Designing a nanobody against a Brachyspira MgtE domain protein

The target is the magnesium transporter MgtE N-terminal domain-containing protein from Brachyspira, or possibly one domain of it.

Target sequence: MLKELLLPEIEDLIEQNQWEDISEILSLWQEAETADLITSIKKNEDKINIFKTLPKEYSIKVFPELVSIDQEHIIESMTDDEKKRIT

Starting nanobody, numbered sequentially rather than by an antibody scheme: QVQLQESGGGLVQAGGSLRVSCAASGRNFRLLNMAWFRQAPGKEREFLAAMNADGITQYGDSVRGRFTISRDYAKNSVDLQLDGLRPEDTAVYYCAATYAFYGMDEEENFAYWGQGTQVTVSS

Computed backbone of the complex, before any changes:
Amino acid sequence: MLKELLLPEIEDLIEQNQWEDISEILSLWQEAETADLITSIKKNEDKINIFKTLPKEYSIKVFPELVSIDQEHIIESMTDDEKKRIT
Amino acid sequence: QVQLQESGGGLVQAGGSLRVSCAASGRNFRLLNMAWFRQAPGKEREFLAAMNADGITQYGDSVRGRFTISRDYAKNSVDLQLDGLRPEDTAVYYCAATYAFYGMDEEENFAYWGQGTQVTVSS
């Protein structure tokens, strides 16, 4: 319920390129909640950008909570160096 | 980072009323879940009231309809109206905030805290 109300606010922050704000907000959530939010984002580009803005140690914990298709899209967007950090 | 500043504390006689306010800095005030706690000398910090970003409220048992939480979006503040005050309500009143949305009655779930404002109720 609360997450559904916050999705439009997060989408507004994406449109404003407020990545520091997104990172601060989401890093206080449980990792599964952040994964569920990413599932709800429509554009793969936005999913990727959200994931990449997260603190690295937090993002390592979020990644296994993502649905398989989102994991694949995020991996496909990464350089070899980036992939080493999450695998 | 969110910064919180409480105001409105003071001395009041038993049976009286007082309004404490918490001003929040930052551009994402609408996304904050905010709460009030208090701590009397020698006691643990006690949950009083919370308001989620969507306006849903929760109250601690000890206040039993005497306290009312409200939000003022024009001032970026969350207020706690304290009615029917008693000497045992004497404490430092703290504002707390977080973007997390679980366990709003537990102090460990709040990331940002104000410095507190003293409320003293005389008999």

Every structure and outcome here is computed, and none comes from a binding measurement.

1. What happens with Y99→S in the nanobody's CDR3? Prediction: It scores far below the starting design. Y99 lies against the target's E24, I25 and L28 and makes a backbone hydrogen bond to W29. With serine, the nanobody cannot be placed reliably on the target, which suggests that the large ring helps seat it.

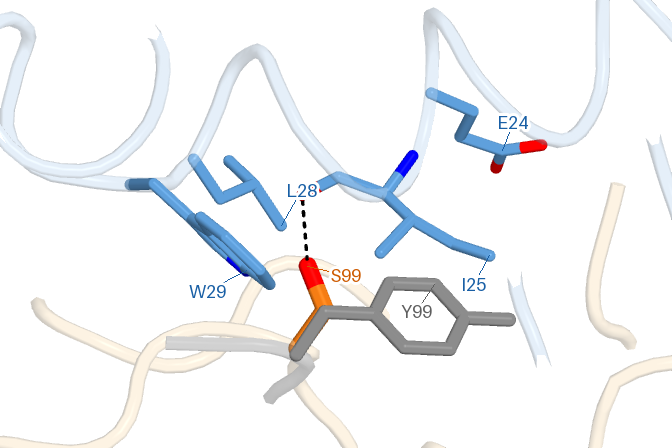
Y99→S near the target's E24, I25, L28 and W29, with the old side chain gray, the new one orange and target residues blue. The close-ups each come from a single predicted structure, whose polar contacts are dashed; only those that persist from model to model count as bonds in the text.

2. How does Y99→L fare at the same spot? Prediction: This swap is expected to hurt badly. Leucine is hydrophobic, like the target's I25 and L28, yet no dependable binding pose emerges. Greasiness alone seems a poor substitute for tyrosine's reach and flat aromatic face.

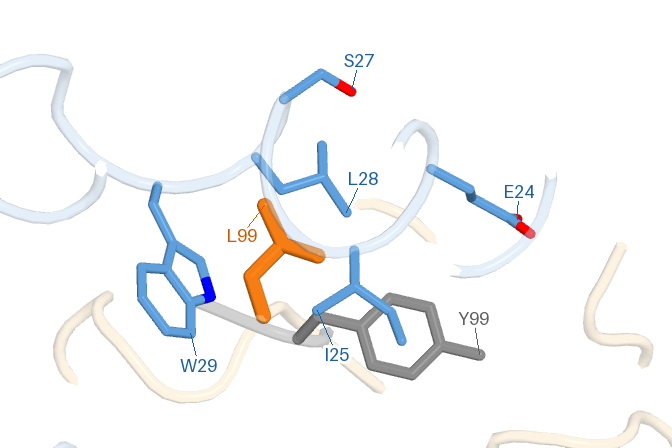
Y99→L laid onto the earlier pose, beside the target's E24, I25, L28 and W29.

3. What does the CDR1 swap R30→D do? Prediction: It is predicted to diminish binding sharply. R30 forms a salt bridge with the target's E9, and aspartate would put a negative charge opposite that glutamate. Lost attraction and added repulsion are plausible causes, though the variant's pose is too uncertain to confirm them.

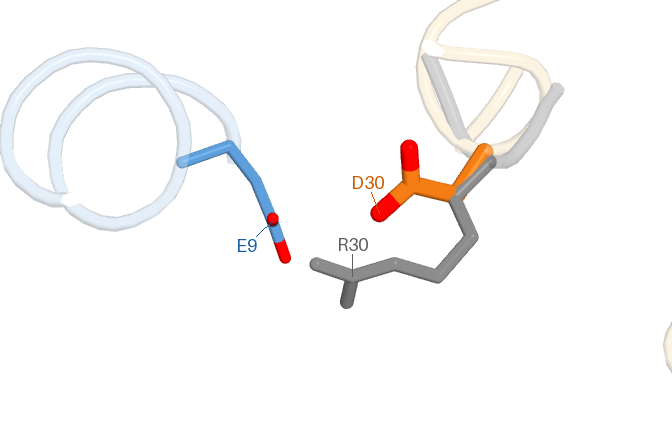
R30→D laid onto the earlier pose, with the target's E9.

4. What comes of Y99→I/Y112→P, both in CDR3? Prediction: The pair scores below the starting design. Besides the ring at 99, it removes Y112, which hydrogen-bonds to the target's E24 and leans on L28. Proline may also distort the loop, but the complex is not modelled reliably and the two effects cannot be separated.

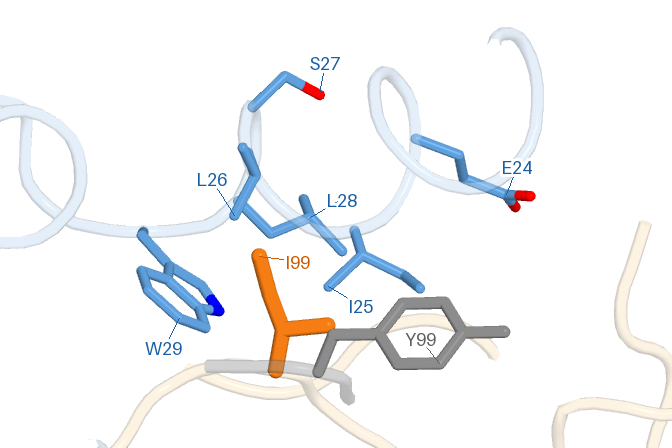
Y99→I laid onto the earlier pose, along target residues E24 to W29.

5. How about A53→V in CDR2? Prediction: Valine is predicted to boost binding. Alanine only grazes the target's L6, whereas valine rests against both L2 and L6. The added hydrophobic contact appears to outweigh a lost one between the nanobody's D54 and the target's L5. V53 is carried forward.

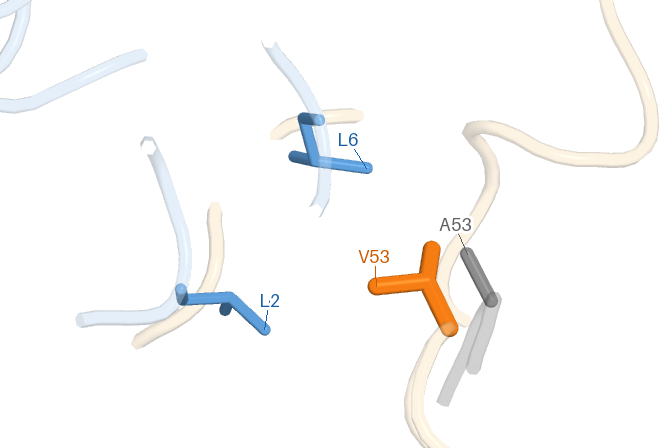
A53→V beside the target's L2 and L6.

6. Back in CDR1, what follows from N28→D? Prediction: The variant scores far below the best design so far. N28 hydrogen-bonds to the target's D21 and touches I25. Aspartate has a similar shape, but its side chain cannot donate that bond and would repel D21, which may be why no convincing pose is found.

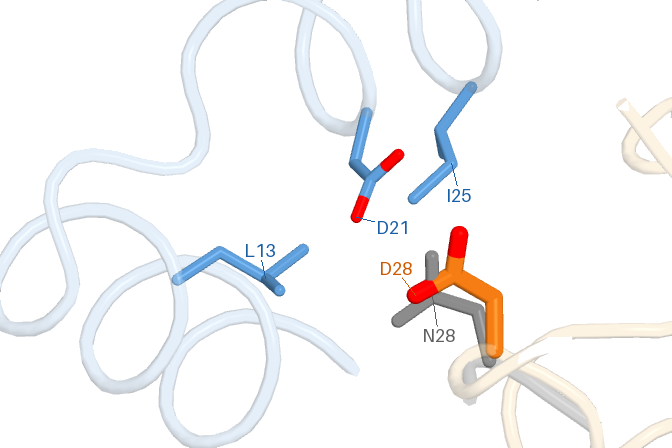
N28→D with the target's L13, D21 and I25.

7. What is the effect of L31→F, also in CDR1? Prediction: It is expected to help. Phenylalanine keeps leucine's contacts with the target's L6, E9 and I25 and extends to I10 and L13, apparently filling this largely hydrophobic helical surface more fully. The nanobody's N28 and R30 also settle against their partners, D21 and E9. F31 joins V53 in the best design so far.

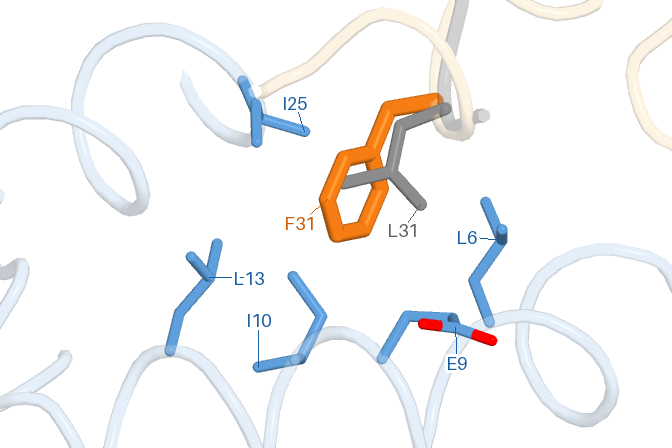
L31→F among the target's L6, E9, I10, L13 and I25.

8. Does M34→F, further along CDR1, change anything? Prediction: It scores about level with the best design so far. Neither side chain makes lasting contact with the target, so the new ring probably has nothing to add to the interface. M34 stays.

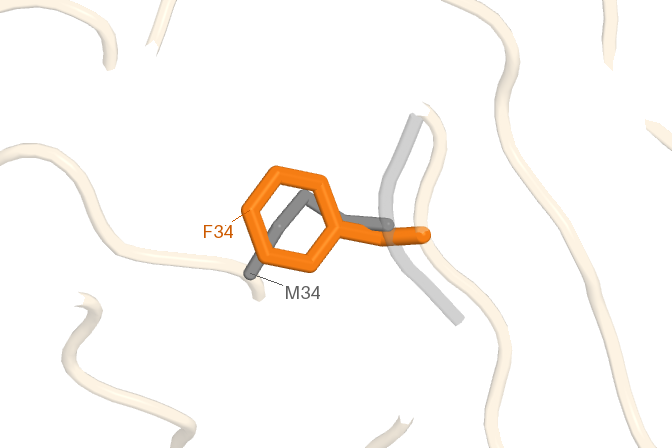
M34→F, with no target residue close enough to draw.

9. How does Y112→F compare? Prediction: Expected binding is essentially unchanged. Removing the hydroxyl costs this CDR3 residue its hydrogen bond to the target's E24, while the phenylalanine ring sits against L28. Either the bond contributes little or the hydrophobic contact makes up for it. Y112 is retained.

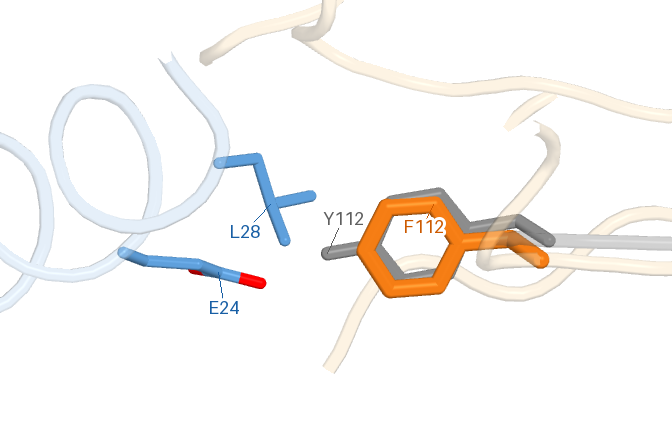
Y112→F near the target's E24 and L28.

10. What if the swap is N28→G? Prediction: Glycine is predicted to diminish binding greatly. The hydrogen bond to the target's D21 disappears, as does the close fit against D21 and I25. Since glycine adds no charge, this suggests that asparagine's own contacts matter, although a floppier loop could contribute too.

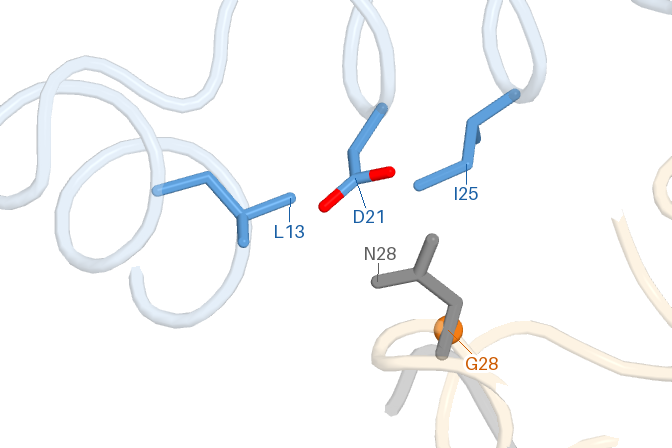
N28→G beside the target's L13, D21 and I25.

11. Where does F31→V land? Prediction: It scores far below the best design so far. Valine still meets the target's L6, E9 and I25 but falls short of I10 and L13. The nanobody's N28 also loses its hydrogen bond to D21, and R30 no longer presses against E9. The ring thus seems to support its polar neighbours as well as cover the target.

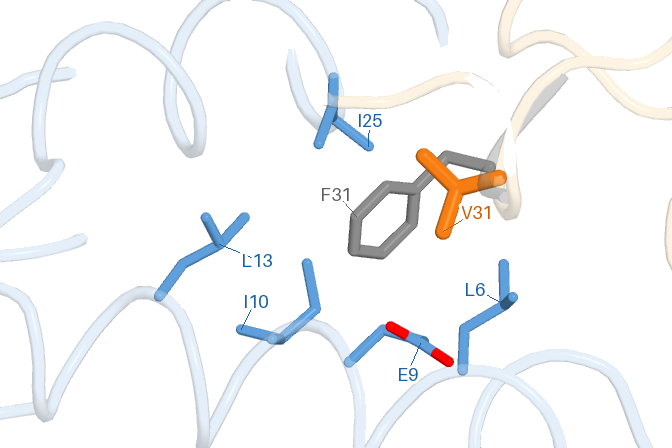
F31→V among the target's L6, E9, I10, L13 and I25.

12. What does Y99→N do to the design? Prediction: It is expected to hurt severely. A short polar amide replaces the ring that covers the target's E24, I25 and L28, and the nanobody's placement becomes uncertain. As with serine and leucine, the likely problem is the loss of a broad aromatic surface.

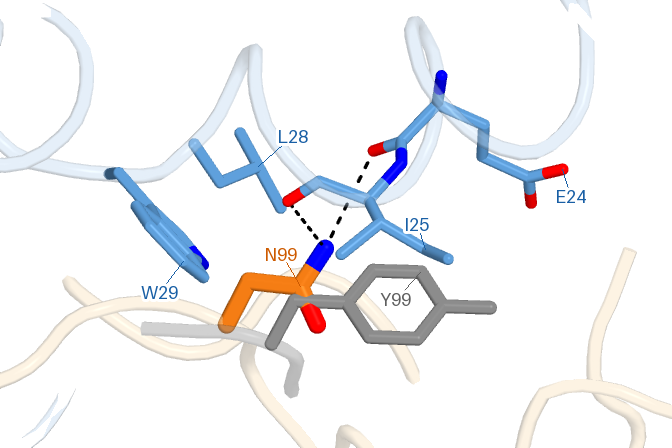
Y99→N with the target's E24, I25, L28 and W29.

13. How do the swaps N28→S/V53→I work out together? Prediction: They score far below the best design so far. Serine loses the hydrogen bond to the target's D21 and only skims D21 and I25. Isoleucine touches the target's L5 and L6, where valine by now contacts only L6. Rounds 6 and 10 make position 28 the likelier cause, but neither swap is tested alone.

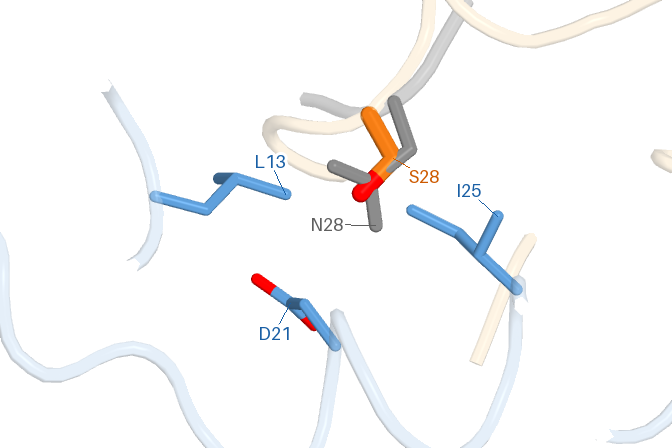
N28→S near the target's L13, D21 and I25.

14. What about the adjacent CDR3 swaps Y99→G/A100→I? Prediction: Together they are predicted to diminish binding steeply. Glycine gives up tyrosine's contacts and merely brushes the target's L28 and W29. Isoleucine reaches L2, L6 and W29, where alanine hardly met L28. Elsewhere, the nanobody's Q1 and N28 gain hydrogen bonds to the target's E24, F101 trades L6 for E33, and F31 loses I10 and L13. The new contacts apparently cannot replace those of the rings.

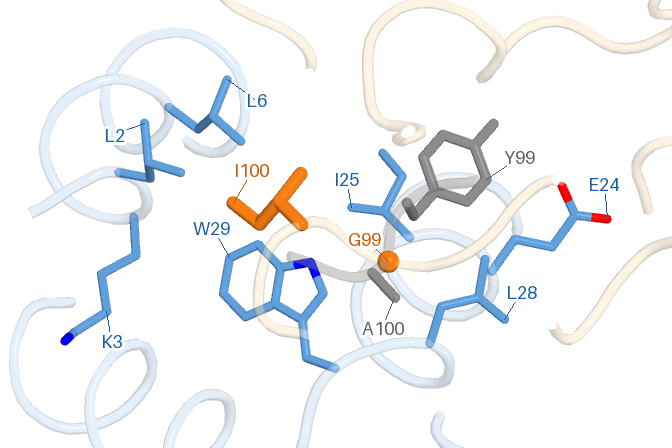
Y99→G/A100→I with target residues including L2, L6, L28 and W29.

15. In the same loop, what does A100→G/Y102→E bring? Prediction: The pair scores above the best design so far. Glutamate keeps tyrosine's contact with the target's Q30 and adds a hydrogen bond to it, while glycine, like alanine, scarcely reaches L28. The new bond is a plausible reason, but glycine could also ease the loop's shape, so neither gets sole credit. Both are carried forward.

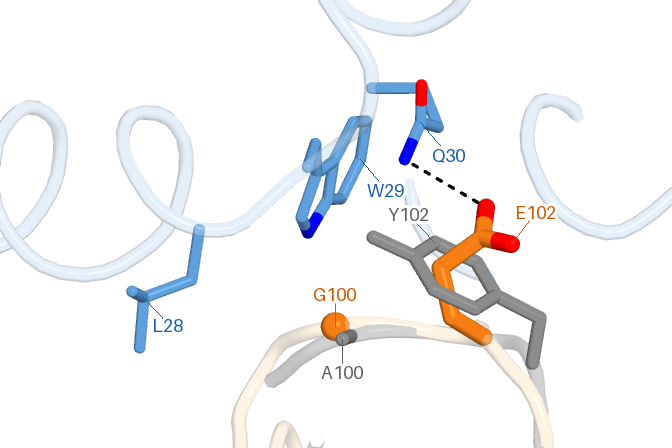
A100→G/Y102→E beside the target's L28, W29 and Q30.

16. What results from N52→Y/F110→L, in CDR2 and CDR3? Prediction: They are expected neither to help nor to hurt appreciably. Neither original residue engages the target consistently. Afterwards, Y52 just grazes the target's L2 and L110 still has no steady partner, which fits the flat result. Neither swap is kept.

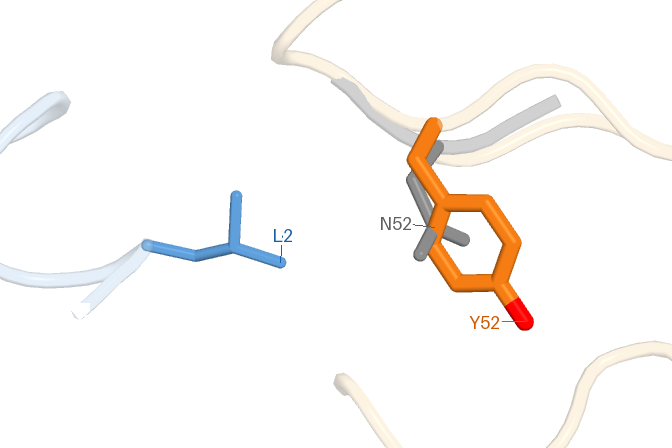
N52→Y near the target's L2.

17. How does the design respond to R27→Y/F101→G? Prediction: It scores far below the best design so far. In CDR1, R27 forms a salt bridge with the target's D21 and hydrogen bonds to Q16 and Q18. In CDR3, F101 nestles against the target's L2, L6 and W29. Removing both the charge and that ring leaves no trustworthy pose, and either loss could be responsible.

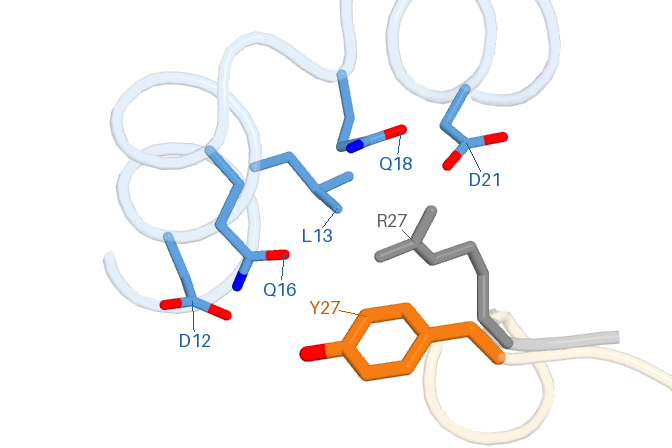
R27→Y laid onto the earlier pose, with target residues including Q16, Q18 and D21.

The best design overall comes from round 15 and carries L31→F/A53→V/A100→G/Y102→E. It scores far above the starting nanobody, and its interface is predicted with confidence.

Final sequence: QVQLQESGGGLVQAGGSLRVSCAASGRNFRFLNMAWFRQAPGKEREFLAAMNVDGITQYGDSVRGRFTISRDYAKNSVDLQLDGLRPEDTAVYYCAATYGFEGMDEEENFAYWGQGTQVTVSS

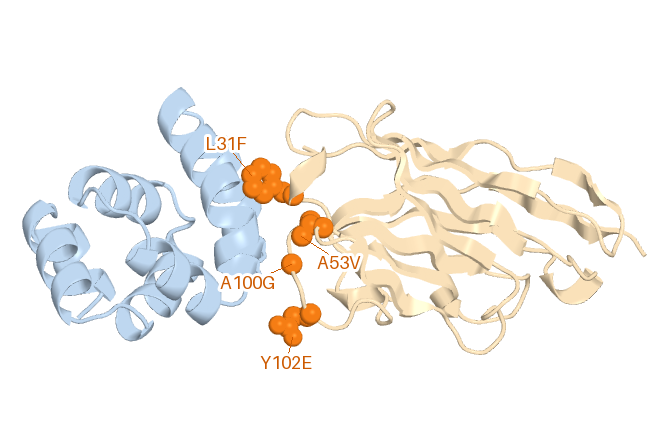
The final complex, with the target pale blue, the nanobody pale orange and side chains that differ from the start as orange spheres.

For this target, the predictions favor aromatic rings over its exposed hydrophobic residues. The clearest cases are the nanobody's F31, which spans the target's L6, I10, L13 and I25, and its Y99, which covers E24, I25 and L28. A modest hydrophobic side chain, valine, at nanobody position 53 adds contact with L6. F101 covers the target's L2, L6 and W29, though its contribution is never isolated.

Around that core, they favor polar partners for the target's acids: asparagine at nanobody position 28 to hydrogen-bond with D21, and arginine at 30 to pair with E9. The nanobody's R27, facing D21, and E102, facing Q30 and introduced with G100, also look suitable, on the evidence of paired swaps only. Position 112 accepts tyrosine or phenylalanine, and the swaps tried at 34, 52 and 110 make little difference.

The predictions argue against placing acids at nanobody positions 28 or 30, stripping the amide from N28, shrinking F31, or trading Y99 for a smaller, nonaromatic side chain.